The target was the S4 RNA-binding domain of tyrosine--tRNA ligase 1 from Pseudoalteromonas translucida.

Target sequence: INIAELLVKSELASSKRTARELINANAIKINGEAITDEHAQLDFPLFDRFWVMQRGKKQFRLIKL

Starting antibody Fv, with VH and VL each numbered sequentially: VH: EVQLVQSGAEVKKPGSSVKVSCKASGGTFRNYYISWVRQAPGQGLEWMGGIDPKYGFINYAQKFQGRVTITADESTSTAYMELSSLRSEDTAVYYCARRSKGSSSDDDDIYSWGQGTLVTVSS VL: NFMLTQPHSVSESPGKTVTISCTRSSGDIDLYWVYWYQQRPGSAPTTVIYRDDQRPSGVPDRFSGSIDSSSNSASLTISGLKTEDEADYYCQSLDDETFGYVFGGGTKLTVL

Predicted structure:
Amino acid sequence: INIAELLVKSELASSKRTARELINANAIKINGEAITDEHAQLDFPLFDRFWVMQRGKKQFRLIKL
Amino acid sequence: EVQLVQSGAEVKKPGSSVKVSCKASGGTFRNYYISWVRQAPGQGLEWMGGIDPKYGFINYAQKFQGRVTITADESTSTAYMELSSLRSEDTAVYYCARRSKGSSSDDDDIYSWGQGTLVTVSS
Amino acid sequence: NFMLTQPHSVSESPGKTVTISCTRSSGDIDLYWVYWYQQRPGSAPTTVIYRDDQRPSGVPDRFSGSIDSSSNSASLTISGLKTEDEADYYCQSLDDETFGYVFGGGTKLTVL
Repeated sequence: INIAELLVKSELASSKRTARELINANAIKINGEAITDEHAQLDFPLFDRFWVMQRGKKQFRLIKL
Repeated sequence: EVQLVQSGAEVKKPGSSVKVSCKASGGTFRNYYISWVRQAPGQGLEWMGGIDPKYGFINYAQKFQGRVTITADESTSTAYMELSSLRSEDTAVYYCARRSKGSSSDDDDIYSWGQGTLVTVSS
Repeated sequence: NFMLTQPHSVSESPGKTVTISCTRSSGDIDLYWVYWYQQRPGSAPTTVIYRDDQRPSGVPDRFSGSIDSSSNSASLTISGLKTEDEADYYCQSLDDETFGYVFGGGTKLTVL
């Protein structure tokens, strides 16, 4: 799963370029873990069904699997 | 331990270009994000842009778009910053700085800095 | 686009406490993390605070960072001042309109 694509699908980022800029700025967390590579492996869906994505300190999106 | 070693000081005339190098040793170059930051004499720090060598992703500060070119060569573990159409106001120390990338702890959010390269633009 | 405003200089005696402010001109300081860098004379910058209030390994616990949303500012506090703390200090944050880094103007700390 590509994280830049998830950020666009969830509308936390308006484009894949913006998503990559945010990742490279260390502005992205998923389930509380910092994401620094768009190809990082995501190990911890909450309740086997969810990822909580975060841009900066105040913008959150829930991804339902 | 990763070290960043920059090229030596340069004296340039107005209207010319300068290309500063930043060679990384002791780590995995393609896993870095490398920023360029300059500091005019007696002045503060100013971000110029950055590069992700693994994906070739480059971001430039708006002030420098059109004059700055940032590149990286994985085979030599070296990043470059070229600034064109030099003016006296471009006299500064130019720093490269890197942080690690990956799905890891907050420690990847800590920059390590090169020693700086003085570029003097004088007529 | 915003500016981060710091006092130009501060001074204080060894053993005392100093606080360096970093005020964001527009938008909310608390949207993105604030970082603090120390630059000793003739040296490259080093990180003393990341993500608002975290210390890298090797940075003494007398360095602390905080955010004050009411004044739209971040602060670096150095207690138990030592002469080795004499340096320039810069705050930095992300501008999410340009996705670039904005540095504060810098504060020269003199330890008398």

All structures and binding effects described here were predicted by computation, and none was measured in an experiment.

## Variant 1: VH N59→Y

VH N59→Y amounted to a predicted downgrade to binding. The asparagine in CDR-H2 had only grazed target R17 and E21. With tyrosine, the complex could not be modelled reliably, so no contacts were available to explain the loss. The starting design remained the parent.

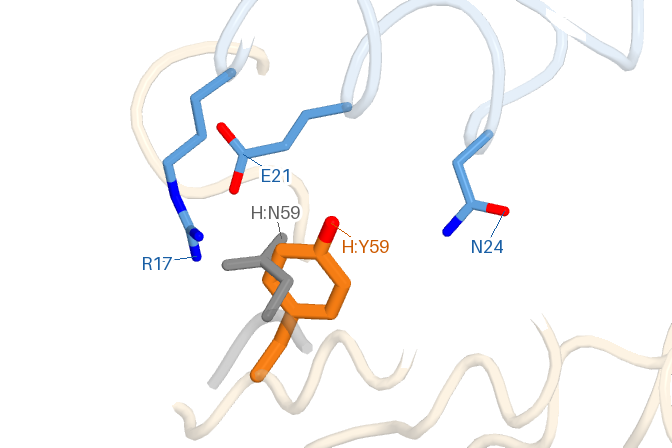
VH N59→Y near target R17, E21 and N24, with the old side chain in gray, the new one in orange and target residues in blue. Dashes in these pictures mark polar contacts in a single prediction; only those that persist from model to model count as bonds in the text.

## Variant 2: VH S103→K

In the model, VH S103→K seemed to help binding. The CDR-H3 serine had rested against target A40, whereas lysine lay against target E33 and formed salt bridges with both E33 and D43. A long, positive side chain plausibly suited this acidic patch. The change was carried forward.

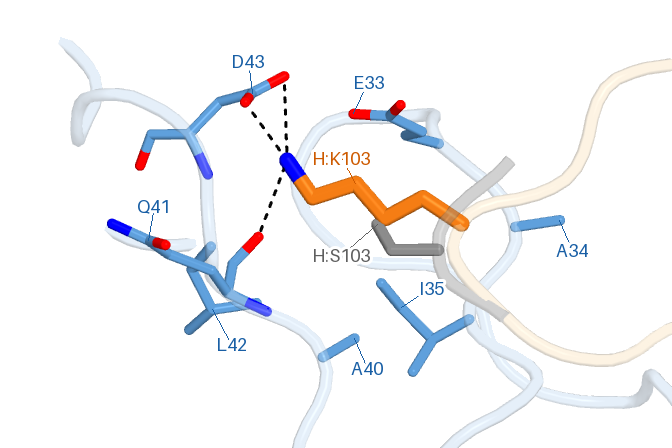
VH S103→K among target residues including E33, A40 and D43.

## Variant 3: VH K103→Y

VH K103→Y was expected to weaken binding greatly. Tyrosine removed the charge that had paired with target E33 and D43, and no dependable binding geometry emerged. Since uncharged serine had been accommodated here, the bulky ring may have been part of the problem. Lysine stayed.

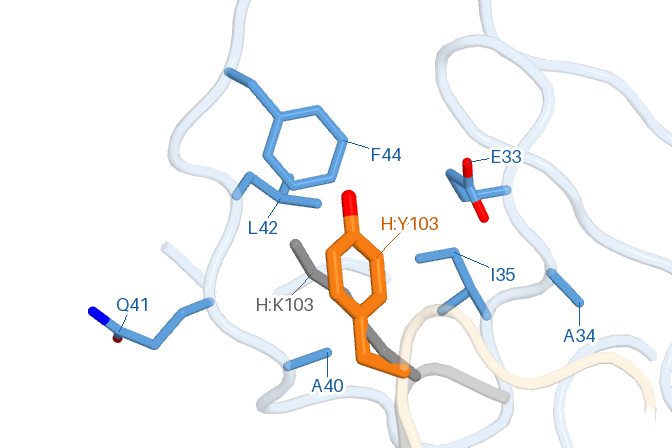
VH K103→Y among target residues including E33, A40 and F44.

## Variant 4: VL D30→Y

The VL D30→Y mutant was predicted to bind the target far less avidly than the parent. This CDR-L1 aspartate had formed salt bridges with target K57 and K58 while packing against K58. A neutral ring could replace neither charge pair, which probably mattered, although the variant's own placement was uncertain. Aspartate was retained.

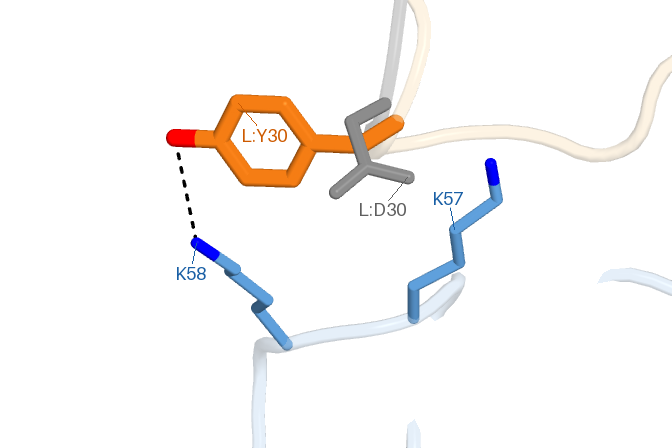
VL D30→Y beside target K57 and K58.

## Variant 5: VH Y55→R

With VH Y55→R, the binder's modelled hold on the target became looser. The CDR-H2 tyrosine had hydrogen-bonded to target D37 and packed against D37 and H39. Despite its positive charge, arginine engaged only H39, through packing and a hydrogen bond.

Elsewhere, VH F57 gained contact with target N24, while VL W33 lost target A27, K29 and G56. The cost may therefore have been both local and distant. The change was dropped.

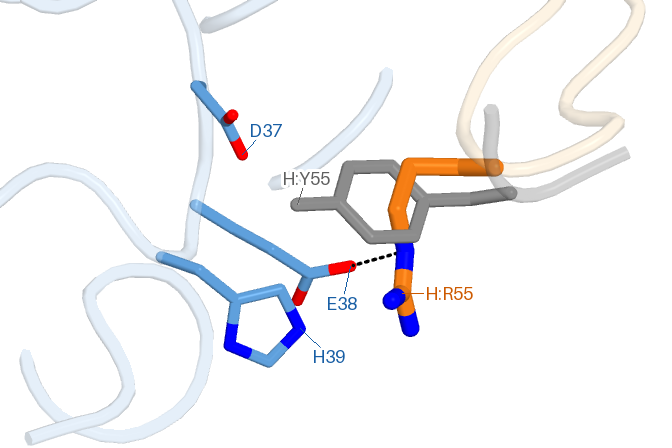
VH Y55→R beside target D37, E38 and H39.

## Variant 6: VH G102→S

VH G102→S was best thought of as neutral for predicted binding. The CDR-H3 glycine had hydrogen-bonded through its backbone to target T36. Serine only brushed T36, but the backbone of VH K101 picked up a hydrogen bond to it, perhaps compensating. The parent kept glycine.

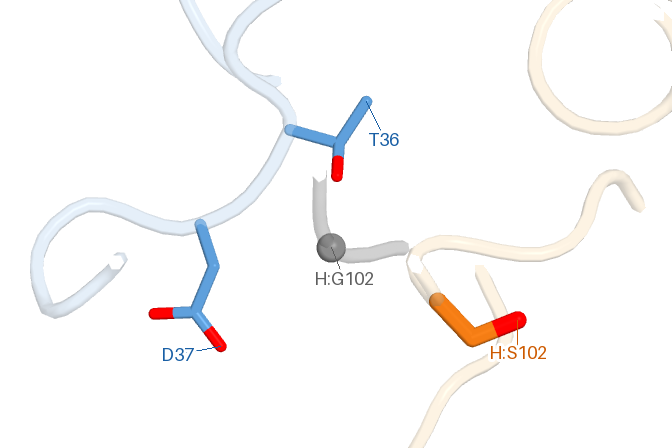
VH G102→S near target T36 and D37.

## Variant 7: VL D28→Y

VL D28→Y appeared to hurt computed binding badly. The CDR-L1 aspartate had made a salt bridge with target K58, and the tyrosine variant gave no trustworthy complex. As at VL position 30, losing a negative partner for the target's basic loop was a likely cause. The parent was unchanged.

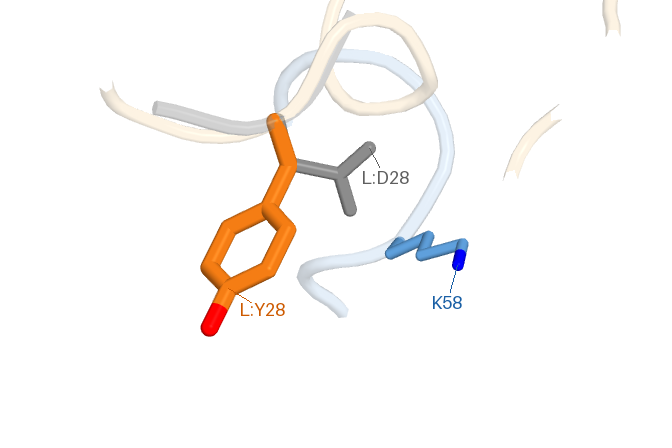
VL D28→Y beside target K58.

## Variant 8: VL W33→Y

VL W33→Y was expected to improve binding. The CDR-L1 tryptophan had spread across target A27, K29, G56 and K57. Tyrosine kept the packing against K57 and added a hydrogen bond to K29. On this polar surface, a well-placed hydroxyl was apparently worth more than a broader ring. This variant became the parent.

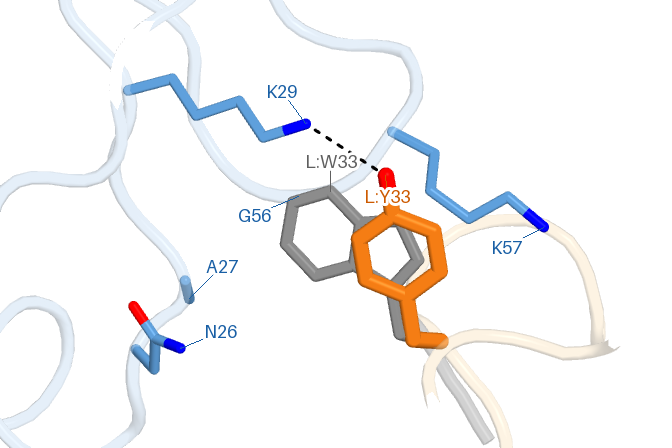
VL W33→Y near target A27, K29, G56 and K57.

## Variant 9: VH N59→H

The VH N59→H mutant was predicted to bind more avidly than the parent. Asparagine and histidine both packed against target E21, and VL F99 lost its contact with that residue, so the contacts did not explain the gain. Histidine's compact ring may have fitted where the larger tyrosine had not. The change was kept.

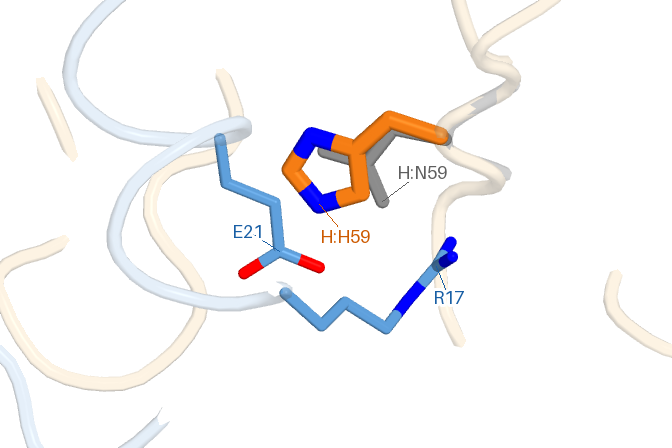
VH N59→H beside target R17 and E21.

## Variant 10: VH K101→H

After VH K101→H, the computed hold on the target was much looser. The CDR-H3 lysine had lain against target T36 and hydrogen-bonded to its backbone. Histidine made only glancing contact with target N24, N26 and T36, suggesting that it lacked the reach and flexibility to do the same job. Lysine remained.

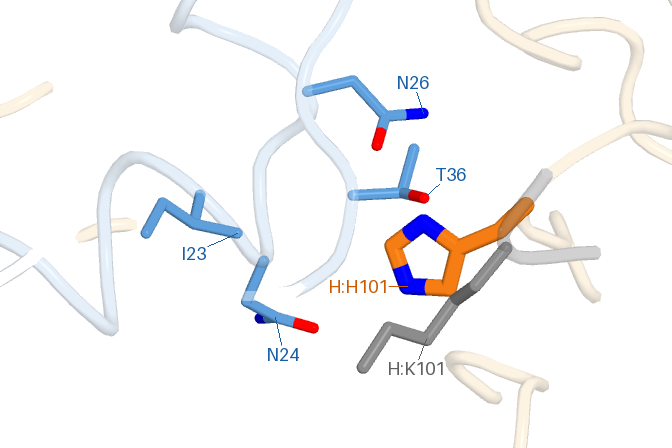
VH K101→H near target N24, N26 and T36.

## Variant 11: VL F99→I

VL F99→I counted as an upgrade to predicted binding. The CDR-L3 phenylalanine had touched target T18, L22 and R55, whereas isoleucine settled against E21 and L22 on the target helix.

VL D96 also gained a salt bridge and a backbone hydrogen bond to target R55, while VL Y32 stopped packing against that arginine. The smaller hydrophobic side chain may have covered L22 while leaving R55 freer to pair. Isoleucine was carried forward.

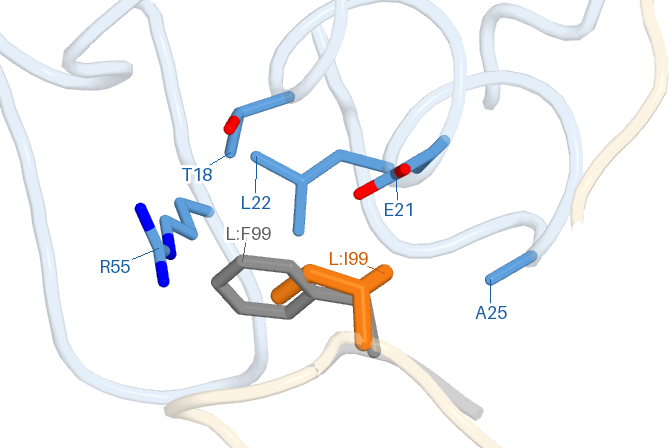
VL F99→I near target T18, E21, L22 and R55.

## Variant 12: VH K103→S

The reversion VH K103→S seemed binding-neutral in the model. In this parent, lysine had a salt bridge with target D43 and a hydrogen bond to the backbone of target Q41, while serine made no lasting contact. The earlier bridge to target E33 was already absent, which might explain why lysine's advantage had faded. A residue's value can depend on the design around it. The parent kept lysine.

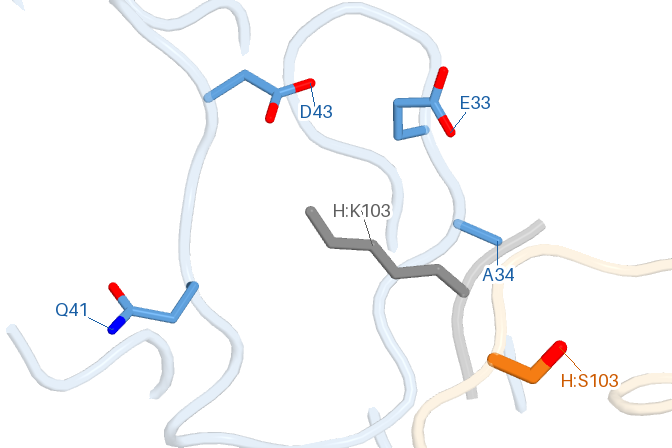
VH K103→S near target E33, Q41 and D43.

## Variant 13: VL L31→A

VL L31→A was expected to leave binding about as it was. Both residues made the same main-chain hydrogen bond from CDR-L1 to the backbone of target K57, so the leucine side chain was probably dispensable. The change was not adopted.

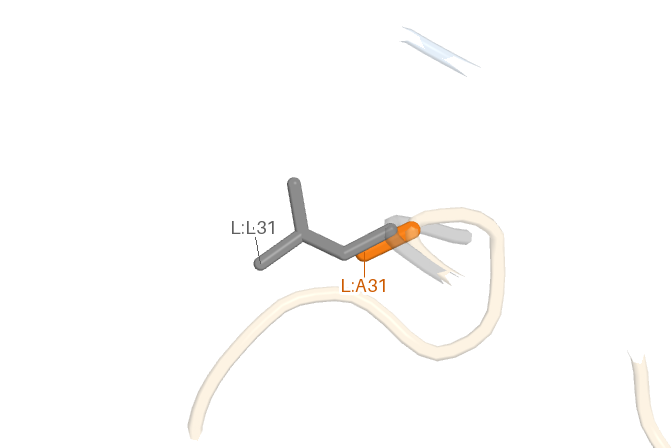
VL L31→A, with no target residue near enough to be drawn.

## Variant 14: VL I99→E

The VL I99→E mutant was predicted to bind less avidly than the parent. Isoleucine had packed against target E21 and L22. Glutamate touched target T18 and L22 and formed a salt bridge with target R55, but it also brought negative charge close to E21. Repulsion and the cost of stripping water from a carboxylate probably outweighed the new bridge. Isoleucine stayed.

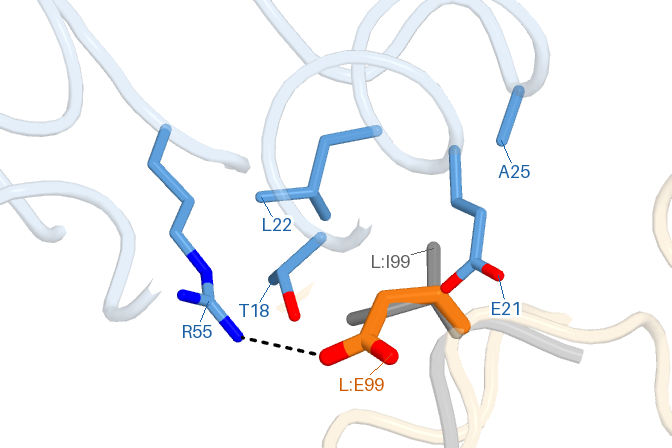
VL I99→E near target T18, E21, L22 and R55.

## Variant 15: VH S104→A

With VH S104→A, the modelled hold was neither clearly tighter nor looser. Packing at this CDR-H3 position shifted from target E33 to A34, and VH K103 lost its salt bridge with target D43. This again suggested that the bridge contributed little. Serine was retained.

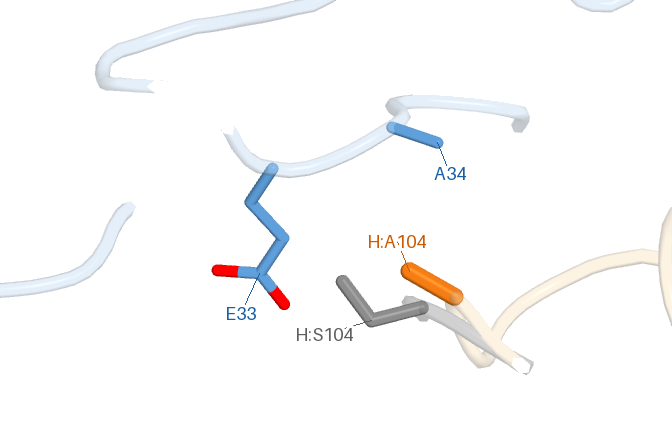
VH S104→A beside target E33 and A34.

## Variant 16: VL D52→Y

VL D52→Y amounted to a large predicted downgrade to binding. The CDR-L2 aspartate had formed a salt bridge with target K57, and with tyrosine the binder could not be placed with confidence. Lost charge, added bulk or both could have been responsible. The change was discarded.

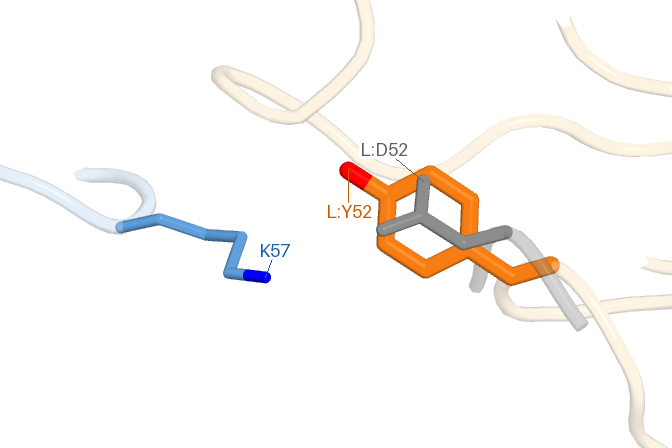
VL D52→Y beside target K57.

## Variant 17: VH F57→Y

VH F57→Y appeared neutral for computed binding. The CDR-H2 phenylalanine had lain across target R17, R20 and E21. Tyrosine packed against R20 alone but hydrogen-bonded to target R20 and E38.

Nearby, VH D52 gained packing against target N24 and VH Y55 gained a hydrogen bond to target H39, while VH I58 lost its backbone hydrogen bond to target R17. Gains and losses presumably balanced, and phenylalanine stayed.

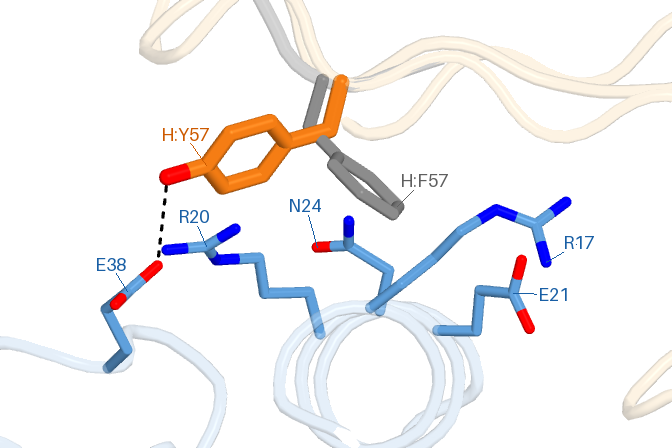
VH F57→Y near target R17, R20, E21 and E38.

## The resulting design

The best design carried VH N59→H + VH S103→K + VL W33→Y + VL F99→I. It had a confidently modelled interface and was predicted to bind far better than the start.

Final sequence: VH: EVQLVQSGAEVKKPGSSVKVSCKASGGTFRNYYISWVRQAPGQGLEWMGGIDPKYGFIHYAQKFQGRVTITADESTSTAYMELSSLRSEDTAVYYCARRSKGKSSDDDDIYSWGQGTLVTVSS VL: NFMLTQPHSVSESPGKTVTISCTRSSGDIDLYYVYWYQQRPGSAPTTVIYRDDQRPSGVPDRFSGSIDSSSNSASLTISGLKTEDEADYYCQSLDDETIGYVFGGGTKLTVL

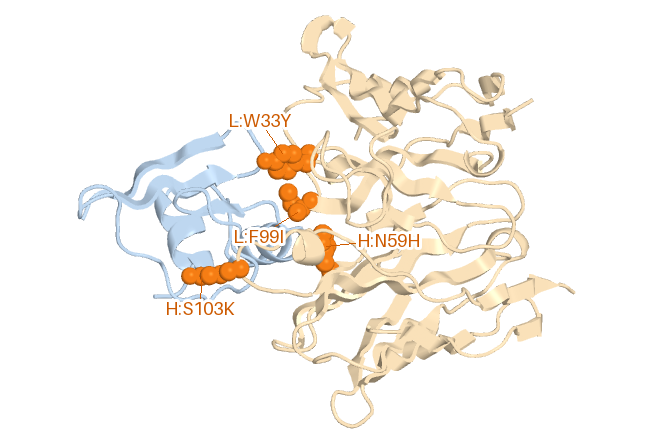
The whole final complex, with the target in pale blue, the binder in pale orange and side chains that differ from the start as orange spheres.

## What the target wanted from a binder

The predictions favored aspartates at VL 28, 30 and 52, facing target K57 and K58, and a long lysine at VH 101, reaching target T36. They also preferred tyrosine at VL 33 and VH 55, hydrogen-bonding to target K29 and D37 respectively. Against the helix bearing target E21 and L22, they favored histidine at VH 59 and a modestly sized hydrophobic residue, isoleucine, at VL 99.

Lysine at VH 103 helped in one background but was dispensable in a later one. The model also tolerated alanine at VL 31 or VH 104, serine at VH 102 and tyrosine at VH 57.

The predictions argued against trading those three VL aspartates for tyrosine, or placing that bulky ring at VH 59 or 103. They also disfavored histidine at VH 101, arginine at VH 55 and a negative charge at VL 99, beside target E21.